Mutating a minibinder against RsfS

The target is the bacterial ribosomal silencing factor RsfS.

Target sequence: MDIRTKQRAVVEALEDVKGRDIVVFNVAAQTAYFERVVIASGDSNRQVNALATHVHQKLKAMGANVVGIEGRRNGEWVLVDLGDIVVHVMHPAVRSHYNLEELWGGKEVKLKKETKARPAAKARRAAPKKKPARGKTVRSRSRK

Starting binder: MIEELLKLIKEEGSKAAAEALAEVFNGEEYKEADIDFSNATLERLDLNGRTLFVIKVKDKNGRPARIFIFPKKDGEYEVRLARADQ

Modelled complex:
Amino acid sequence: MDIRTKQRAVVEALEDVKGRDIVVFNVAAQTAYFERVVIASGDSNRQVNALATHVHQKLKAMGANVVGIEGRRNGEWVLVDLGDIVVHVMHPAVRSHYNLEELWGGKEVKLKKETKARPAAKARRAAPKKKPARGKTVRSRSRK
Amino acid sequence: MIEELLKLIKEEGSKAAAEALAEVFNGEEYKEADIDFSNATLERLDLNGRTLFVIKVKDKNGRPARIFIFPKKDGEYEVRLARADQ
């Protein structure tokens, strides 16, 4: 399955479950390990999980390689590793805190179906807990 | 410390470096998930003044898994393990 077909399927899967602020980065010039990073938001832990699960199931059903998925227990940040595409589905507060977009900045791929203004769903935020404690935050020597 | 650990991974390779990695990253999940670090490979990505690390590993059953070490704004790191059967 070529990368553009896989990318389209990922974006469509996110749209099917009303994922928000979907961005795609072409990172093939920066790493040999994957070619695309996709970041999207869900407004609740349940929606974040539903988005990630739908991406996982759709791509698996199409025969795409799935390396793994992580973060479904808490649902604030779920990573779906499709090998050549790494998908991050995040609650908006967590997305802003980690700012992964800045890491990949300048490599954004324009989406064909999103030529208009985006929905402004962020005004309906649930009260966030504190910092994300999911995904095993590592603070090397600072713990002792 | 992270720099010293990553140097160890590159130069010593394999099991000792992987065990040190698990300890540094508070990797209780790695120990219990039976991740095999013996053939781990590492890629360092310098992106916009920040560094991302990706480690290719396998689980006990030989299935591929990847560890992502994402830089945070405060200079700390966030570790994410992508593996099958979660």

Every structure and outcome described here comes from computational prediction rather than measurement.

The first mutant changes arginine 80 and alanine 82, on binder strand 4, to leucine. Arg80 forms a salt bridge with target Glu70 and hydrogen bonds to the backbone of Glu70 and Trp77, while Ala82 rests on target Gly68 and Asp81. The pair is expected to reduce affinity greatly. No reliable pose emerges, so losing the arginine's polar contacts is only a plausible cause.

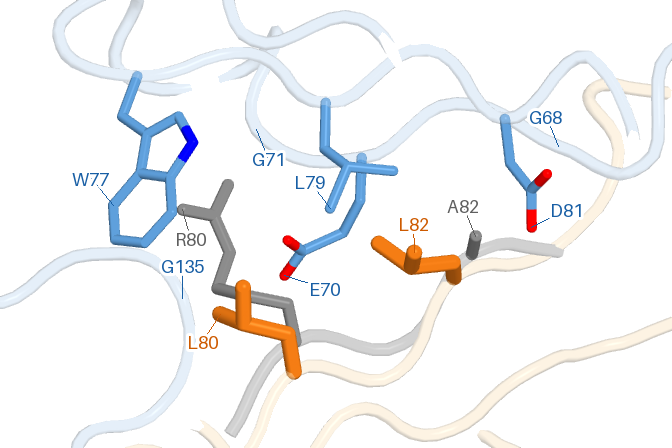
Arginine 80 and alanine 82 to leucine, overlaid on the earlier pose near target Glu70, Trp77 and Asp81, with old side chains gray, new ones orange and target residues blue. Throughout, dashed lines are the polar contacts of just the one model drawn; some don't hold up in repeat predictions, and the text doesn't count them.

Next come lysine 73 to proline and arginine 83 to serine, both in binder loops. Lys73 lies against target Asn99, and Arg83 grazes target residues 67 to 69. This mutant is expected to enhance affinity and becomes the incumbent. Pro73 meets target His97, Ser83 stays peripheral, and binder Arg50 gains a hydrogen bond to the target's Tyr98 backbone. Proline may steady its loop, though either mutation could be responsible.

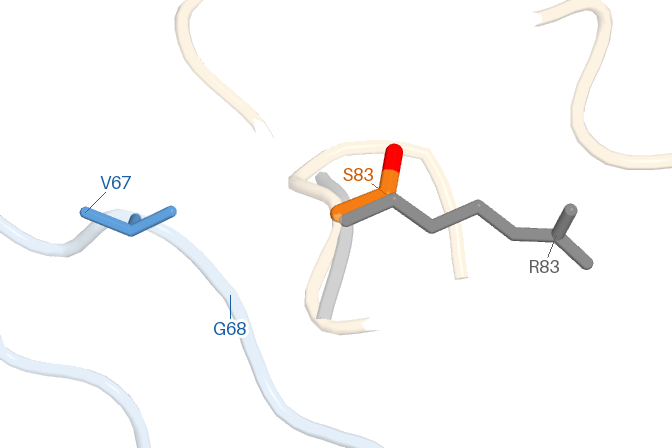
Arginine 83 to serine, beside target Val67 and Gly68.

On binder strands 1 and 2, leucine 42 goes to arginine, glutamate 43 to aspartate and valine 54 to methionine. All three touch target Tyr33, Leu42 only faintly, and Glu43 hydrogen bonds to target Thr31 and the Ala32 backbone. Affinity is expected to fall. Asp43 holds Tyr33 but loses both of those bonds, perhaps because it is too short.

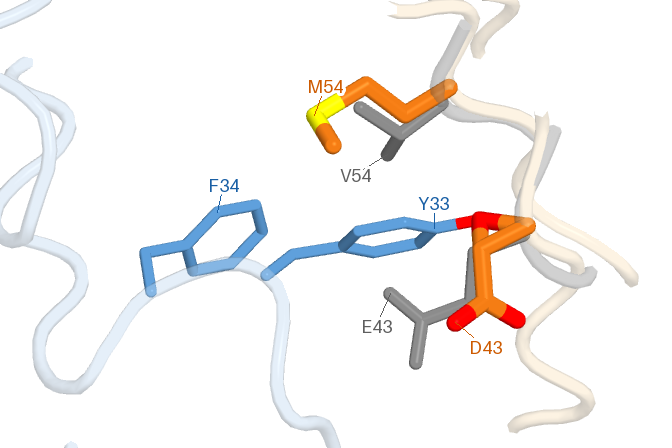
Glutamate 43 to aspartate and valine 54 to methionine, overlaid near target Tyr33 and Phe34.

Binder strand 3 takes alanine 65 to glycine and arginine 66 to glutamate. Ala65 brushes target Val67, while Arg66 pairs with target Asp81 and bonds to the backbone of Tyr33 and Gly83. The mutations are expected to reduce affinity. Glu66 puts a negative charge beside Asp81, probably turning attraction into repulsion.

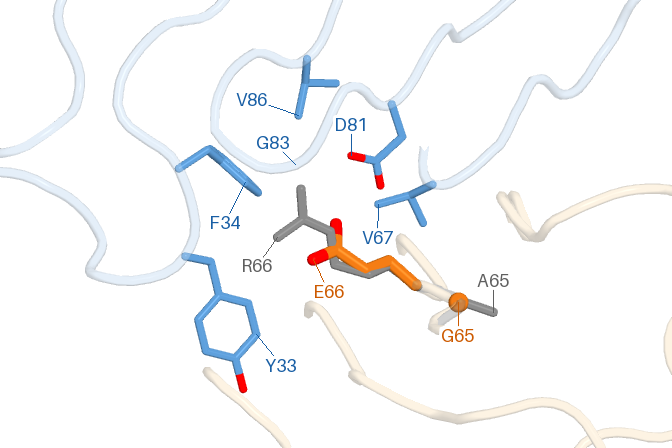
Alanine 65 to glycine and arginine 66 to glutamate, near target Val67 and Asp81.

Another mutant combines leucine 5 to isoleucine, glutamate 43 to valine and alanine 82 to isoleucine. Leu5 sits in binder helix 1, off the interface; Glu43 holds the target's Thr31 loop, and Ala82 touches target Gly68 and Asp81. Predicted affinity is essentially unchanged, and the incumbent stays. Ile82 additionally reaches target Leu79, while Val43 keeps only Tyr33, so a gain and a loss may cancel.

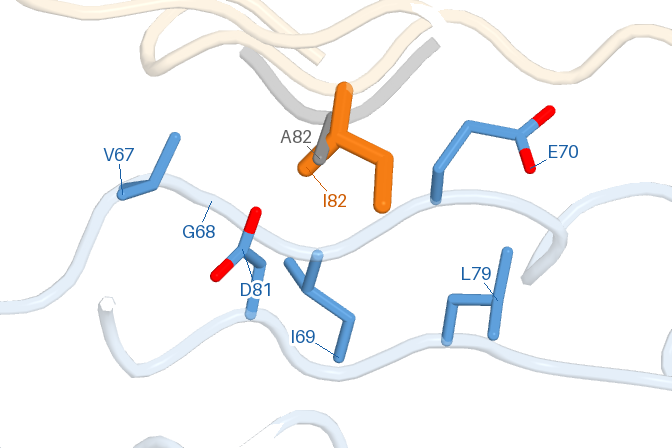
Alanine 82 to isoleucine, among target Gly68, Leu79 and Asp81.

On binder strand 1, threonine 41 becomes tyrosine and leucine 47 phenylalanine. Thr41 hydrogen bonds to target Tyr33, and Leu47 nestles against target Gln30, Leu103 and Trp104. Reduced affinity is expected. Phe47 keeps the same partners, but Tyr41 has no lasting contact and binder Glu43 lets go of target Thr31 and Ala32. The added bulk may shift the strand.

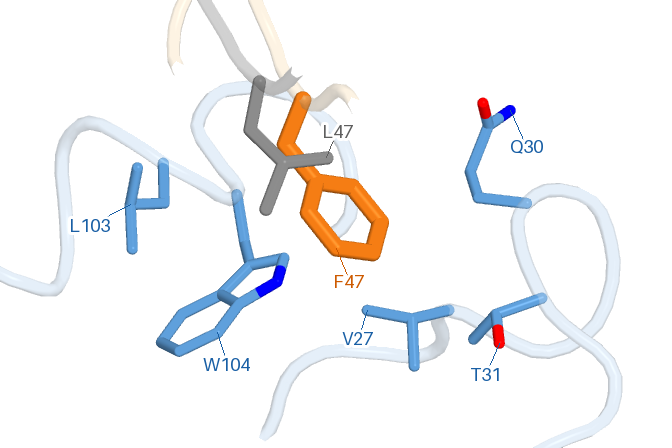
Leucine 47 to phenylalanine, against target Gln30, Leu103 and Trp104.

Threonine 41 to glutamate, alone, again replaces the binder residue bonded to target Tyr33. It is expected to leave affinity about the same and is not kept. Glu41 merely skims Tyr33, suggesting that this hydrogen bond is dispensable.

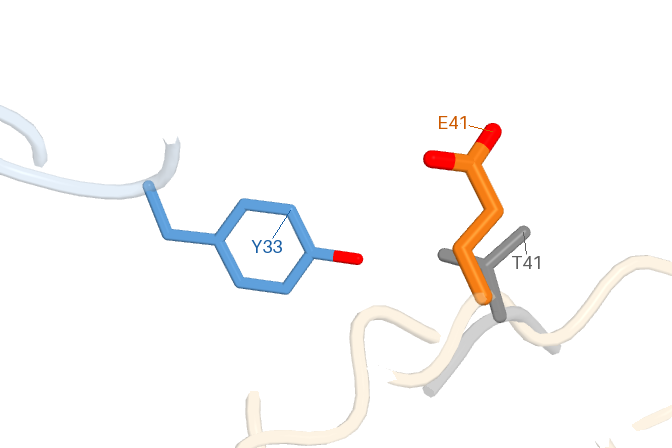
Threonine 41 to glutamate, beside target Tyr33.

Glutamate 43 to asparagine and proline 73 to threonine alter the binder's contacts with the target's Thr31 loop and His97, respectively. Together they are expected to reduce affinity. Asn43 retains only Tyr33, Thr73 hardly engages, and binder Arg50 loses its bonds to the target backbone. New backbone bonds from binder residues 81 and 83 apparently cannot compensate.

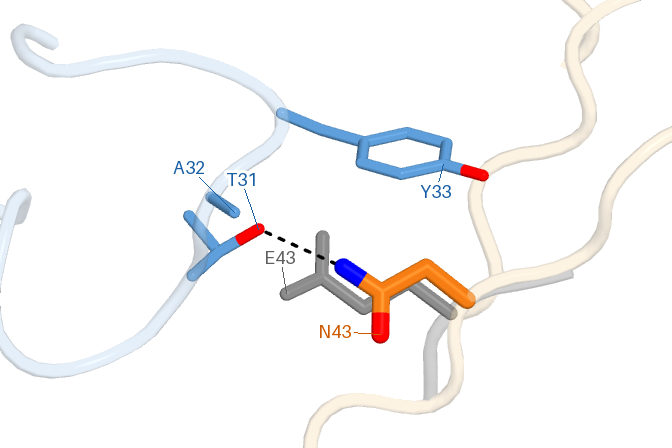
Glutamate 43 to asparagine, overlaid near target Thr31, Ala32 and Tyr33.

Leucine 42 to tryptophan comes with arginine 80 to asparagine. Binder Leu42 grazes target Tyr33, and Arg80 grips target Glu70 and Trp77. The expected effect is reduced affinity. Trp42 makes a backbone hydrogen bond with Tyr33, but Asn80 touches only target Leu79, probably lacking the length and charge to hold Glu70.

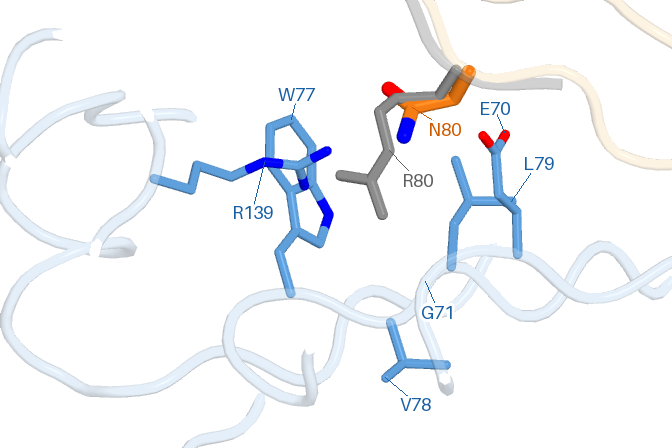
Arginine 80 to asparagine, near target Glu70, Trp77 and Leu79.

The next mutations are phenylalanine 68 to leucine, on strand 3, and glutamine 86 to phenylalanine, at the binder's C terminus. Phe68 covers target Phe34, Leu79, Asp81 and Val86, while Gln86 brushes target Ile69 and Arg72. Affinity is expected to drop sharply. Leu68 reaches only Phe34 and Leu79, and binder Phe86 finds no stable partner. An underfilled hydrophobic patch is a likely explanation.

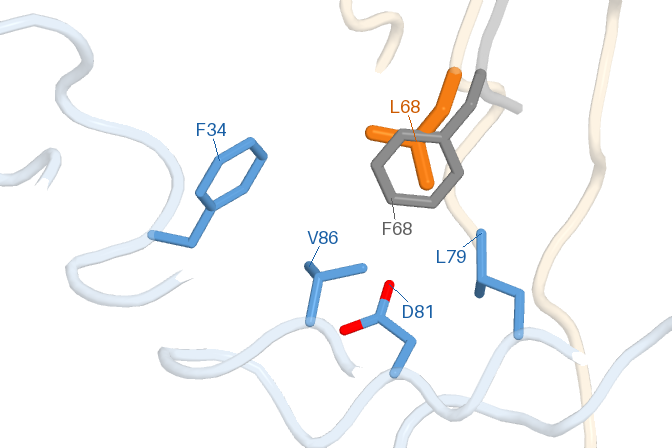
Phenylalanine 68 to leucine, over target Phe34, Leu79, Asp81 and Val86.

Arginine 66 to isoleucine is paired with leucine 81 to lysine. Binder Arg66 makes the salt bridge to target Asp81; Leu81, on binder strand 4, scarcely meets target Glu70. This mutant is expected to reduce affinity greatly. Ile66 lies against target Phe34 and Asp81 without polar bonds, and Lys81 remains marginal. Nothing at position 66 now repels the aspartate, which suggests the arginine's own bonds matter.

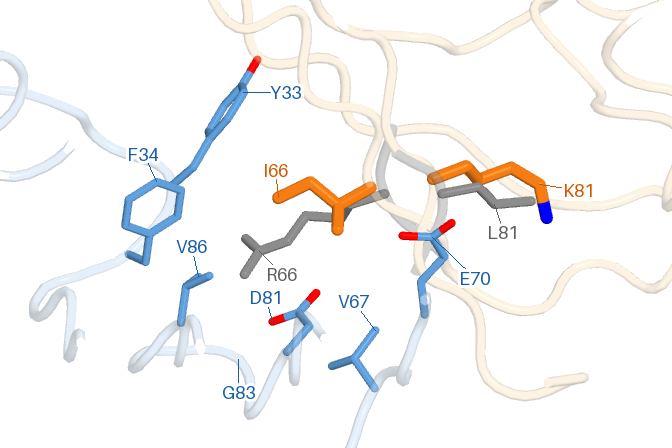
Arginine 66 to isoleucine and leucine 81 to lysine, near target Phe34, Glu70 and Asp81.

Leucine 5 to isoleucine, threonine 41 to glutamate and alanine 82 to isoleucine now appear together. Binder Leu5 is off the interface, Thr41 bonds to target Tyr33, and Ala82 meets target Gly68 and Asp81. The combination is expected to enhance affinity and becomes the incumbent. Ile82 spreads across target Val67, Gly68, Leu79 and Asp81, while Ile5 and Glu41 make little or no contact. Fuller hydrophobic packing, this time with binder Glu43 intact, is a reasonable explanation, though Ile82 is not tested alone.

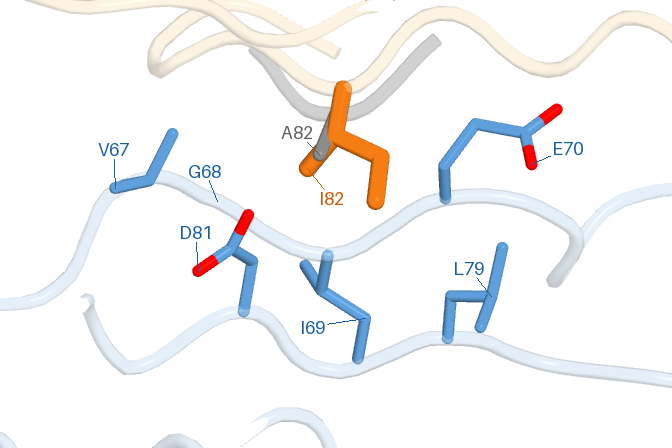
Alanine 82 to isoleucine, facing target Val67, Gly68, Leu79 and Asp81.

Isoleucine 82 to serine then changes only the binder residue covering that patch. It is expected to reduce affinity. Ser82 hydrogen bonds to target Asp81 and the Gly68 backbone but gives up Val67 and Leu79. Nonpolar coverage seems worth more here than bonds that must compete with water.

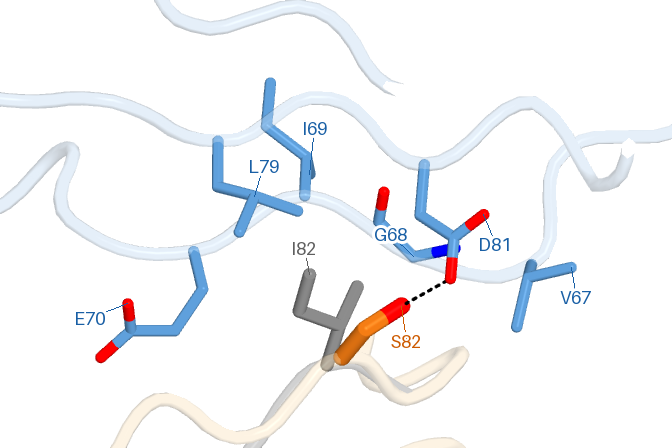
Isoleucine 82 to serine, near target Gly68, Leu79 and Asp81.

Asparagine 48 to arginine, in a binder loop, accompanies proline 71 to methionine, on strand 3. Asn48 bonds to the backbone of target Glu102 and Leu103, and Pro71 leans on Leu103. A large reduction in affinity is expected. Arg48 gains a salt bridge to Glu102, but Met71 disengages and binder Pro73 leaves target His97. Pro71 may have been holding this stretch in shape.

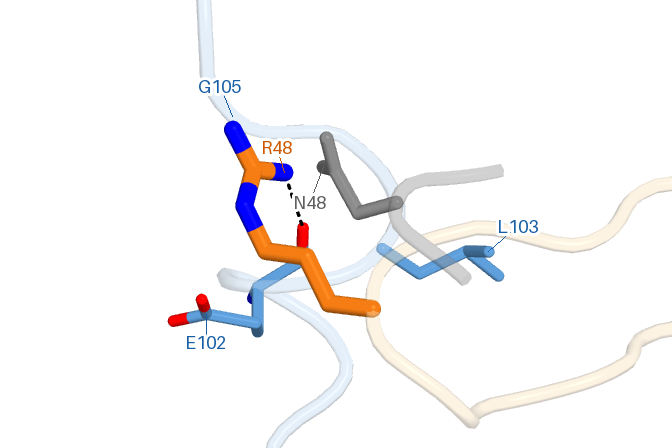
Asparagine 48 to arginine, beside target Glu102 and Leu103.

Alanine 16 to proline affects a position in binder helix 2 with no persistent target contact. It is expected to enhance affinity and is carried forward. Pro16 also stays off the target, and the contacts do not explain the gain.

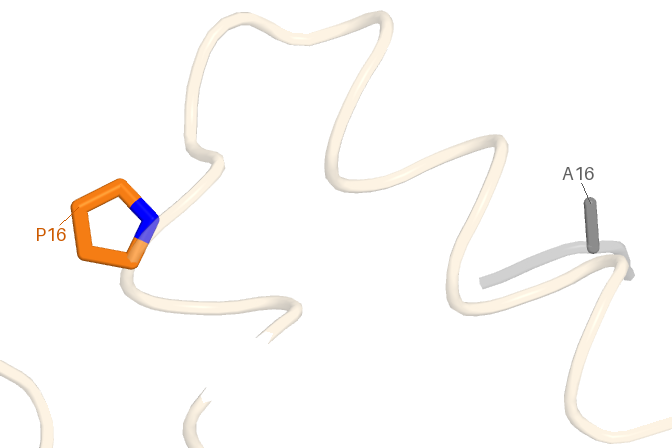
Alanine 16 to proline in overlay, with no target residue close enough to draw.

Lysines 10 and 72 each go to arginine. Lys10, in binder helix 1, is off the interface, while Lys72, on strand 3, rests on target Tyr98. No appreciable change in affinity is expected, so neither is kept. The arginines preserve both charge and contacts, which probably accounts for it.

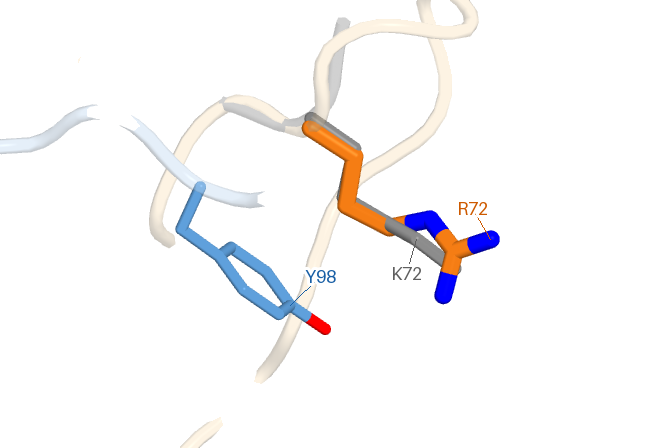
Lysine 72 to arginine, overlaid beside target Tyr98.

Lysine 72 to arginine returns with asparagine 26 to aspartate and glutamate 43 to glutamine. Asn26, in binder helix 2, has no steady partner on the target; Glu43 holds target Thr31 to Tyr33, and Lys72 touches target Tyr98. Affinity is expected to stay level, and the incumbent stands. Gln43 loses the bond to Ala32 but keeps that to Thr31, hinting that reach and hydrogen bonding matter more than charge.

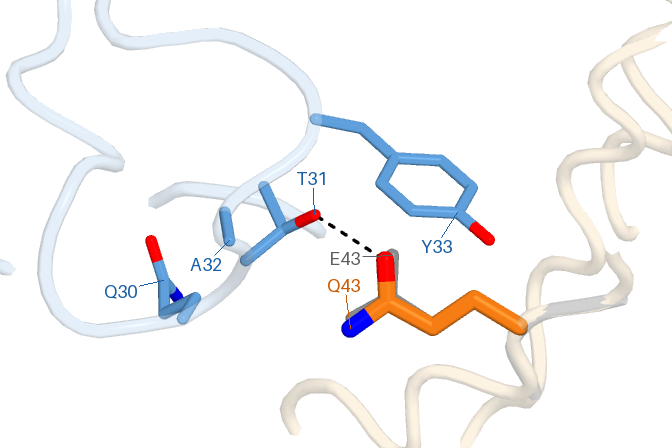
Glutamate 43 to glutamine, near target Thr31, Ala32 and Tyr33.

Glutamate 41 to phenylalanine joins phenylalanine 70 to aspartate and proline 73 to valine. Binder Glu41 skims target Tyr33; Phe70, on strand 3, sits against target Trp77, Leu79 and His88; and Pro73 meets target His97. The mutant is expected to reduce affinity severely and yields no trustworthy pose. Placing a charge on that largely nonpolar surface is a likely cause, though the three mutations cannot be separated.

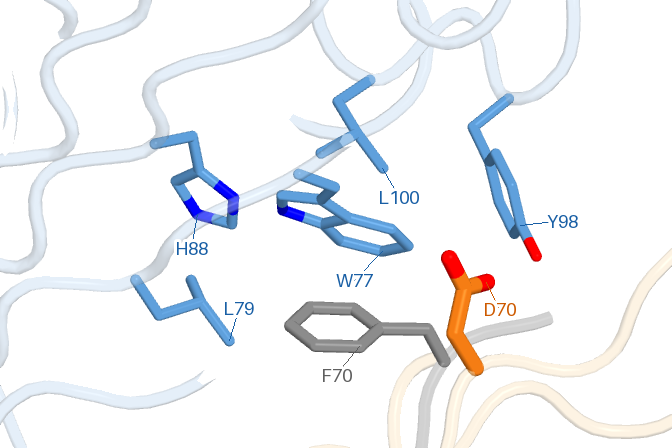
Phenylalanine 70 to aspartate, overlaid on the earlier pose near target Trp77, Leu79 and His88.

The best design carries Ile5, Pro16, Glu41, Pro73, Ile82 and Ser83. Its interface is confidently modelled, and together the mutations are expected to enhance affinity greatly over the start.

Final binder: MIEEILKLIKEEGSKPAAEALAEVFNGEEYKEADIDFSNAELERLDLNGRTLFVIKVKDKNGRPARIFIFPKPDGEYEVRLISADQ

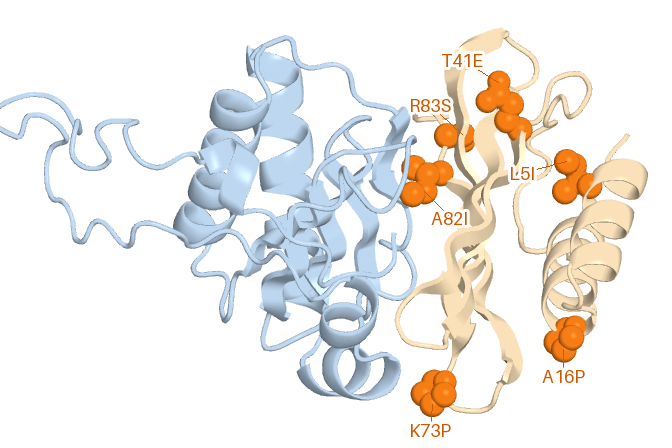
The final complex, with the target pale blue, the binder pale orange and side chains that differ from the start as orange spheres.

The predictions favor a binder sheet with a hydrophobic center flanked by long polar side chains, although most of the evidence comes from combined mutations. The center wants aromatics at binder positions 68 and 70, over target Phe34, Val86, Trp77 and Leu79, and a branched nonpolar residue at 82, reaching target Val67 and Leu79. Arginines at 66 and 80 suit target Asp81 and Glu70, respectively, and the backbone around them. Binder position 43 prefers glutamate or glutamine, long enough to bond to target Thr31. Toward the target's His97 to Trp104 stretch, the favored binder keeps Leu47, Asn48 and prolines at 71 and 73.

The predictions argue against replacing either arginine, shrinking or charging the central aromatics, shortening residue 43, or trading the packing at 82 for a small polar side chain.